Client: The target is a tetratricopeptide repeat-containing protein from unclassified Candidatus Kentron: MTIITVMSLAIITVTLSDQETANKKSLLMRLNELGSSALARGRLEIAEDYHQRALIIGKELDDEREIALSLINLGLVANFREELDKAEEYYQRAFAISERLEYKKGMARSLFGFGLLSLDRKDPASARNYWQR

The starting minibinder is: PTRAEVFMELMNIVEALFDKFGGNISKKEFRKELREEVKKSKFSPEDLEPYIRDIVYESFDKIFAEMKAAQ

Computed backbone of the complex, before any changes:
């Protein structure tokens, strides 16, 4: 194997890896968009699936900002499924990541999720009716 | 509109305001800017106001304190 052949394989490998990373990032963002749309339409199981897939890709890329956003989205799904302890775990994980990174978007969204959680815990039946009004 | 649609729109509006001002905005100015953005949204103020009142304003000091601490 010549030095030129080894260098050519290395360059091709790096280029394909960069393109694969970009494709995964685009898919992650689209999955979160689809998950948010499904959540807005009340399709909670489908929303969860989309956001779980986005979370997996975020972990593969070690993209901690995207991991935090996917966790927040899963927390929202859990909140609307009335799985409030699960929602809290998601928001706490997302806030910890966002705070460490000084990621203002993640921090703000996590805090908003905690606000929703607090409202539902105080009076779930009344809060549910209020939200629908 | 669905409960989730309204909540998601409000969350996006509040996030955009924090990005614009970086947490360096008074409570009075935030409320003014929020009302302006609500007018621009596809949902009526009547749909958004209960969430604004019960989530945004109730958690306001905590949200801004955490945003300022992160700077």
């Amino acid at each position: 194997m010549t030095i030129i052949t080894v260098m050519s394989l290395a360059i091709i490998t790096v280029t394909l890896s960069d393109q694969e990373t970009a494709n995964k990032k685009s898919l992650l963002m689209r999955l979160n968009e689809l998950g948010s749309s499904a959540l807005a339409r009340g399709r909670l199981e489908i929303a969860e699936d989309y956001h779980q897939r986005a979370l997996i890709i975020g972990k593969e890329l070690d993209d901690e900002r995207e991991i935090a956003l996917s966790l927040i989205n899963l927390g929202l799904v859990a909140n609307f499924r009335e799985e409030l302890d699960k929602a809290e775990e998601y928001y706490q994980r997302a806030f910890a990541i966002s705070e460490r990174l000084e990621y203002k978007k993640g921090m703000a969204r996590s805090l908003f999720g905690f606000g929703l959680l607090s409202l539902d815990r105080k009076d779930p039946a009344s809060a549910r009716n209020y939200w629908q009004r | 509109p669905t409960r989730a649609e309204v909540f998601m729109e409000l969350m996006n509006i509040v996030e955009a305001l924090f990005d614009k001002f970086g947490g360096n905005i008074s409570k009075k100015e935030f409320r003014k800017e929020l009302r302006e953005e609500v007018k621009k949204s596809k949902f009526s103020p009547e749909d958004l106001e209960p969430y604004i009142r019960d989530i945004v304003y109730e958690s306001f000091d905590k949200i801004f304190a955490e945003m300022k601490a992160a700077q």

Consultant: Every structure and binding effect discussed here is computed rather than measured.

Client: Label the V56W, Q71Y variant as a binding gain, loss or neutral.

Consultant: Neutral, as predicted, so the starting design stays. Binder V56 rests against target F112, while terminal Q71 only grazes target E102 and K104. The variant's placement is uncertain, leaving the aromatics' contacts unknown.

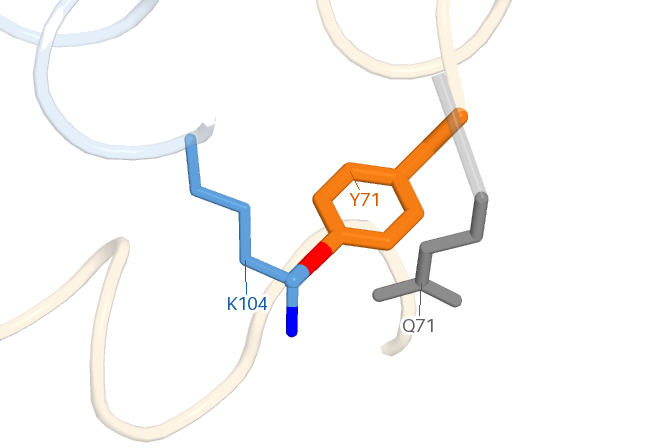
Q71Y near target K104, with the old side chain gray, the new one orange and target residues blue. Throughout, dashed lines are the polar contacts of just the one model drawn; some don't hold up in repeat predictions, and the text doesn't count them.

Client: Would you expect A4P with S59D to destabilise the complex?

Consultant: No, it is predicted to be stabilised, and both mutations carry forward. Like alanine, P4 meets target L39 and F80, and its ring may steady the start of helix 1. Loop position 59 only brushes target G115 either way. Neither mutation can be credited alone.

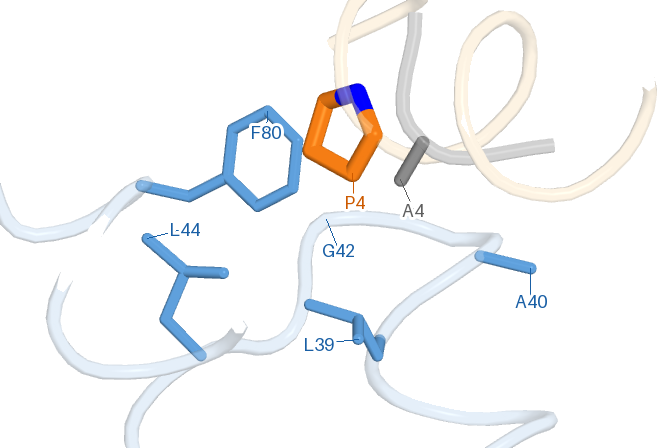
A4P beside target L39, A40 and F80.

Client: Rate L10E with I55V against the best design so far.

Consultant: Harmful, the prediction says, so both are dropped. Binder L10 has no consistent target contact here, while I55 lies against target F112, G115 and L116. The variant cannot be placed reliably, but a charge near this greasy patch or a shorter side chain on it could be responsible.

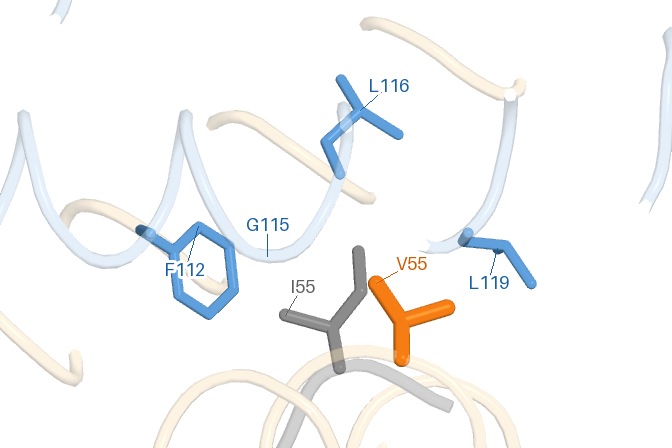
I55V beside target F112, G115, L116 and L119.

Client: Say we engineered in P1D and F7W. Gain, loss or no real change?

Consultant: A large predicted loss. Binder P1 makes no lasting contact, but F7 nestles among target L76, F80, F112 and L116. Tryptophan may be too bulky there, though no dependable structure shows it.

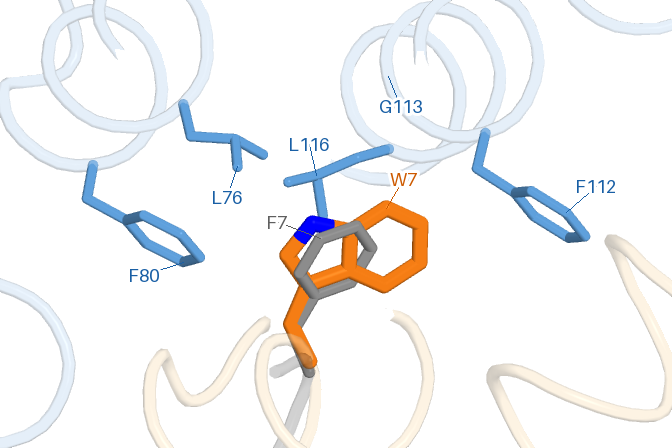
F7W among target L76, F80, F112 and L116.

Client: How would you label M11Q, V14T and E66V together?

Consultant: A predicted gain, and all three are kept. Binder Q11 and T14 retain their predecessors' contact with target F112, and Q11 also reaches target R109. In helix 4, V66 trades a salt bridge with target K104 for nonpolar contact with M107 and L111. Binder D54 also pairs with target K122. Any of these could contribute.

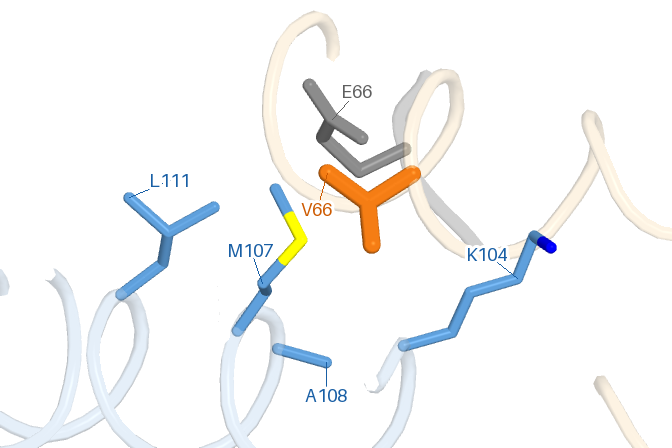
E66V beside target K104, M107, A108 and L111.

Client: Would E5D with E15R destabilise the complex?

Consultant: Yes, severely, by prediction. Binder E5 touches target A40, and E15 forms a salt bridge with target R109. Arginine would turn that attraction into repulsion, a plausible cause, although the new arrangement is unresolved.

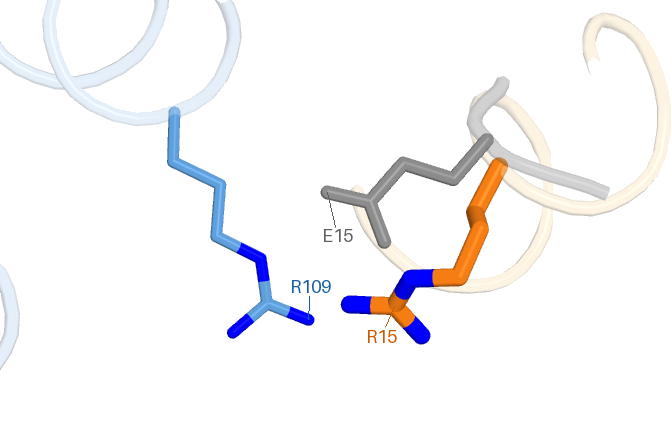
E15R near target R109, overlaid on the earlier design's pose.

Client: How do you rate Y51F with E58K?

Consultant: Beneficial in the model, and both join the best design so far. Binder Y51 touches target L119; without the hydroxyl, F51 also reaches L116, which suits these leucines. Binder E58 has no steady partner, whereas K58 hydrogen-bonds to target S118, despite the like charge of K122 nearby.

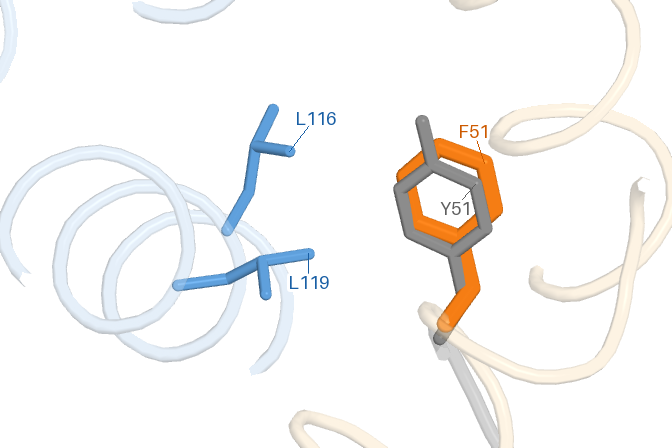
Y51F beside target L116 and L119.

Client: Say we introduced M8E and I63E. What happens to binding?

Consultant: A large loss is predicted. Binder M8 covers target L39 and A40, and I63 covers target L111 and F112. No clear binding mode emerges, but burying carboxylates against either nonpolar patch is probably costly.

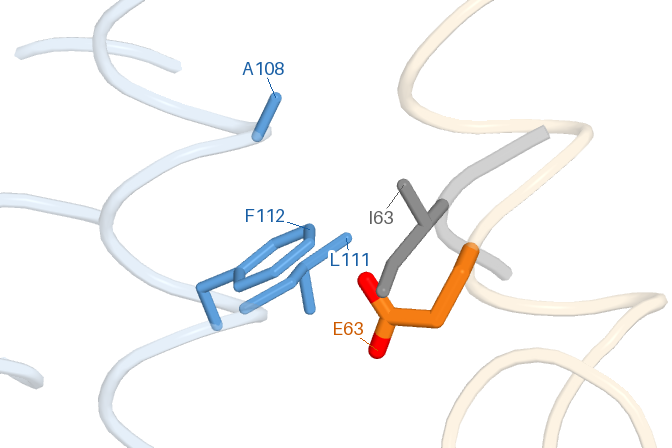
I63E near target A108, L111 and F112, overlaid on the earlier design's pose.

Client: Label P4E, F7L and I55V: gain, loss or neutral?

Consultant: Loss, predicted to be large. Binder P4 sits against target L39 and F80, while F7 and I55 share target F112 and L116. Adding charge and trimming two hydrophobic side chains could undermine this core, though the variant's position is uncertain.

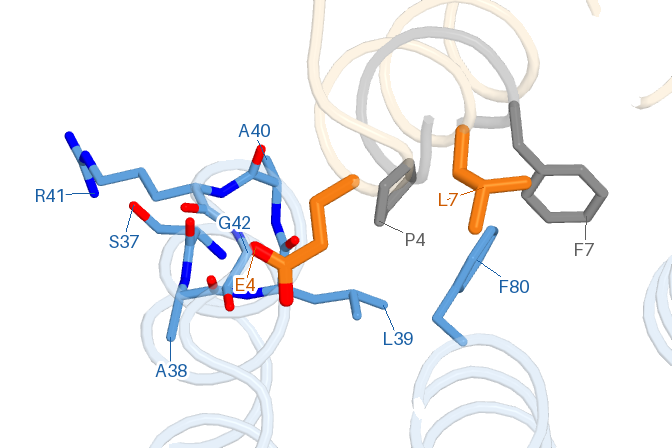
F7L and P4E, overlaid on the earlier design's pose, with target L39, A40 and F80.

Client: Would you expect P4R, F7M and E15A to destabilise the complex?

Consultant: Yes, greatly, according to the prediction. The mutations put a charge where binder P4 meets target L39 and F80, remove the ring at 7 and give up the salt bridge to target R109. With no trustworthy structure, the blame cannot be divided.

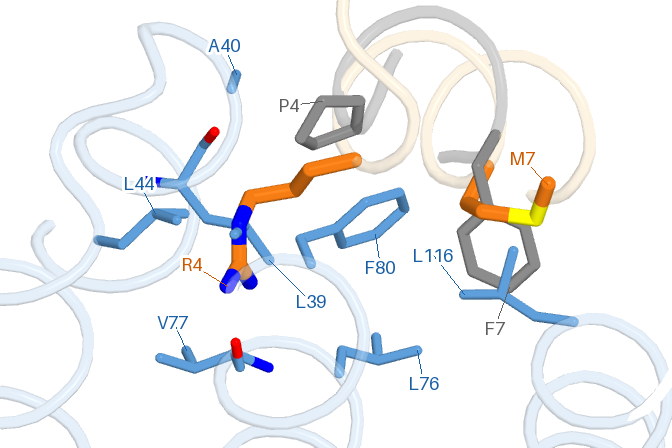
F7M and P4R, overlaid on the earlier design's pose, with target L39, L76, F80 and L116.

Client: Rate M8L with A70W.

Consultant: Beneficial, as modelled, so both carry forward. Binder L8 keeps methionine's contact with target A40 but loses L39. Near the binder's end, W70 meets target K104 as alanine does, perhaps offering the lysine's hydrocarbon stem more surface. The contacts alone do not explain the gain.

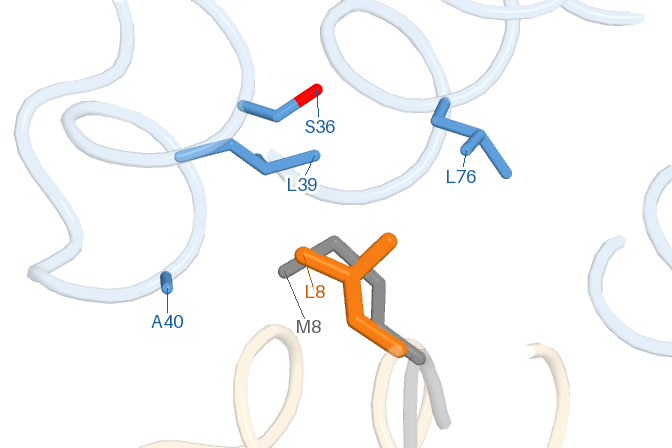
M8L beside target S36, L39, A40 and L76.

Client: Say we made just I63L. Gain, loss or no real change?

Consultant: A predicted gain, and it is kept. Binder L63 preserves the contacts with target L111 and F112 and adds A108, although binder V56 loses touch with F112. This mutation stands alone, so it earns the credit; leucine's shape probably fits this nonpolar surface better.

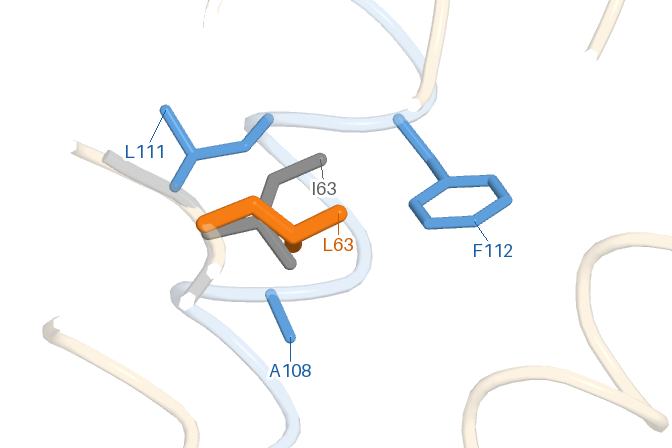
I63L beside target A108, L111 and F112.

Client: What label does P50V with F64E get?

Consultant: A predicted loss. Binder position 50 only skims target L119 before and after, and 64 has no regular target contact. Binder L63 loses target A108, while the binder's N-terminal end gains target R41 and W131. The cause may be indirect, perhaps disturbed packing within the binder.

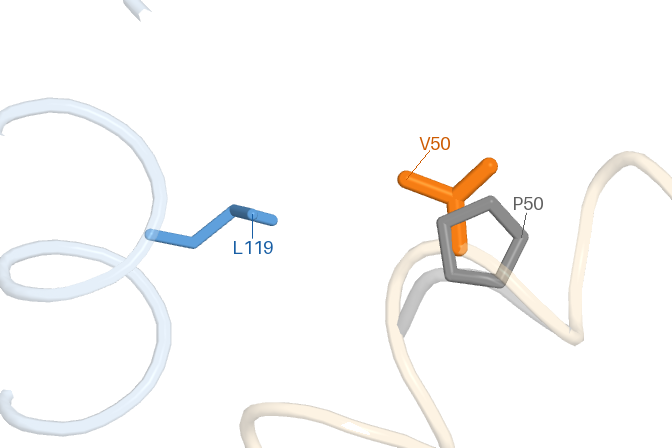
P50V near target L119.

Client: Would I55V with W70P destabilise the complex?

Consultant: No, predicted stability stays about the same, and neither is adopted. Binder V55 keeps isoleucine's contacts with target F112, G115 and L116, suggesting that its partner mutations drove the earlier losses. P70 gives up the contacts W70 now makes with target K104, K105 and A108, so those look dispensable here.

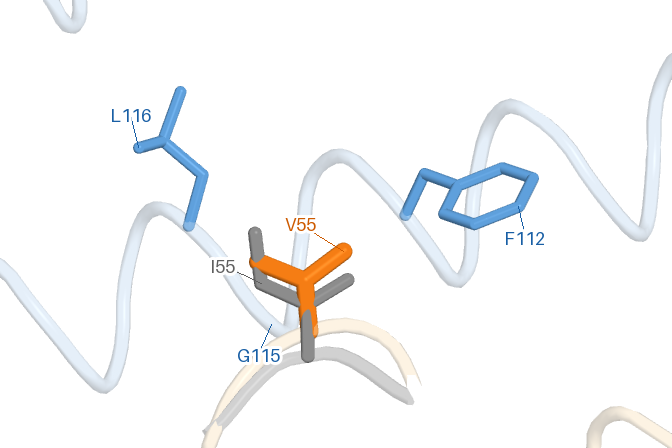
I55V beside target F112, G115 and L116.

Client: Rate L8F, Q11K and E15V.

Consultant: Very harmful, by prediction. Binder F8 extends from target A40 to L39 and L76. However, K11, while still touching target F112, brings a positive charge beside target R109, and V15 abandons the salt bridge to that arginine. Those charge changes probably outweigh any added packing.

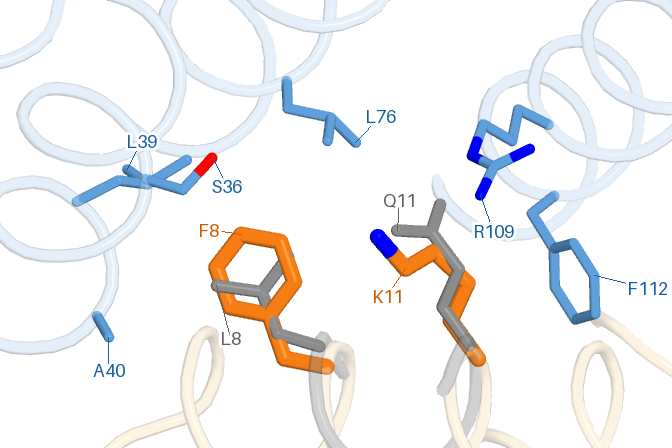
L8F and Q11K with target L39, A40, L76, R109 and F112.

Client: Say we put in P4A, F51Y and W70A. Gain, loss or no real change?

Consultant: A large predicted loss. Binder A4 still meets target L39 and F80, but Y51 keeps only L119, losing L116, and A70 no longer holds target K104, K105 or A108. Since the W70P variant loses those last contacts at little cost, positions 4 and 51 may matter more.

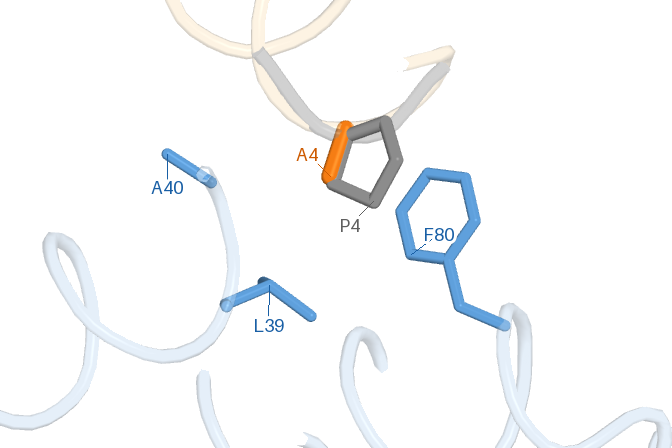
P4A beside target L39, A40 and F80.

Client: Which design is best overall?

Consultant: The one completed by I63L, which also carries A4P, M8L, M11Q, V14T, Y51F, E58K, S59D, E66V and A70W. It is predicted to bind far better than the start, with a confidently modelled interface: PTRPEVFLELQNITEALFDKFGGNISKKEFRKELREEVKKSKFSPEDLEPFIRDIVYKDFDKLFAVMKAWQ

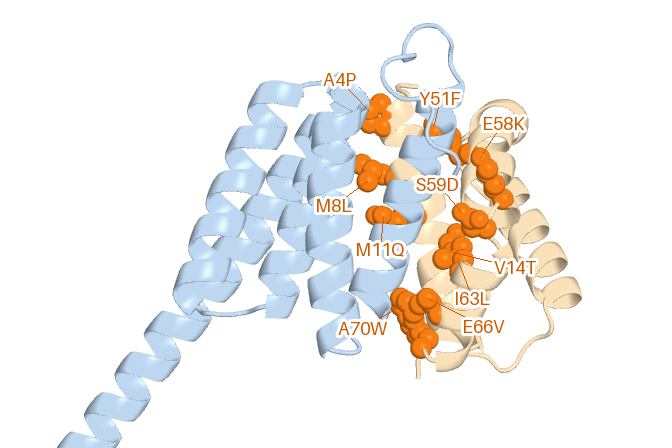
The final complex, with the target pale blue, the binder pale orange and side chains that differ from the start as orange spheres.

Client: What does this target want from a binder?

Consultant: The predictions favor a hydrophobic core around target F112: phenylalanine at binder position 7, isoleucine or valine at 55, and leucine at 63. Around it, they favor P4 against target L39 and F80, L8 against A40, F51 against L116 and L119, and V66 against M107 and A108, though these arrive alongside other mutations.

At the rim, they favor acidic binder E15 and neutral Q11 beside target R109, and acidic D54 near target K122. They argue against charges at binder positions 4, 8, 10 and 63, a positive charge facing target R109, and replacing F7 or E15. Every variant that replaces either of those two fares far worse, although each also carries other changes.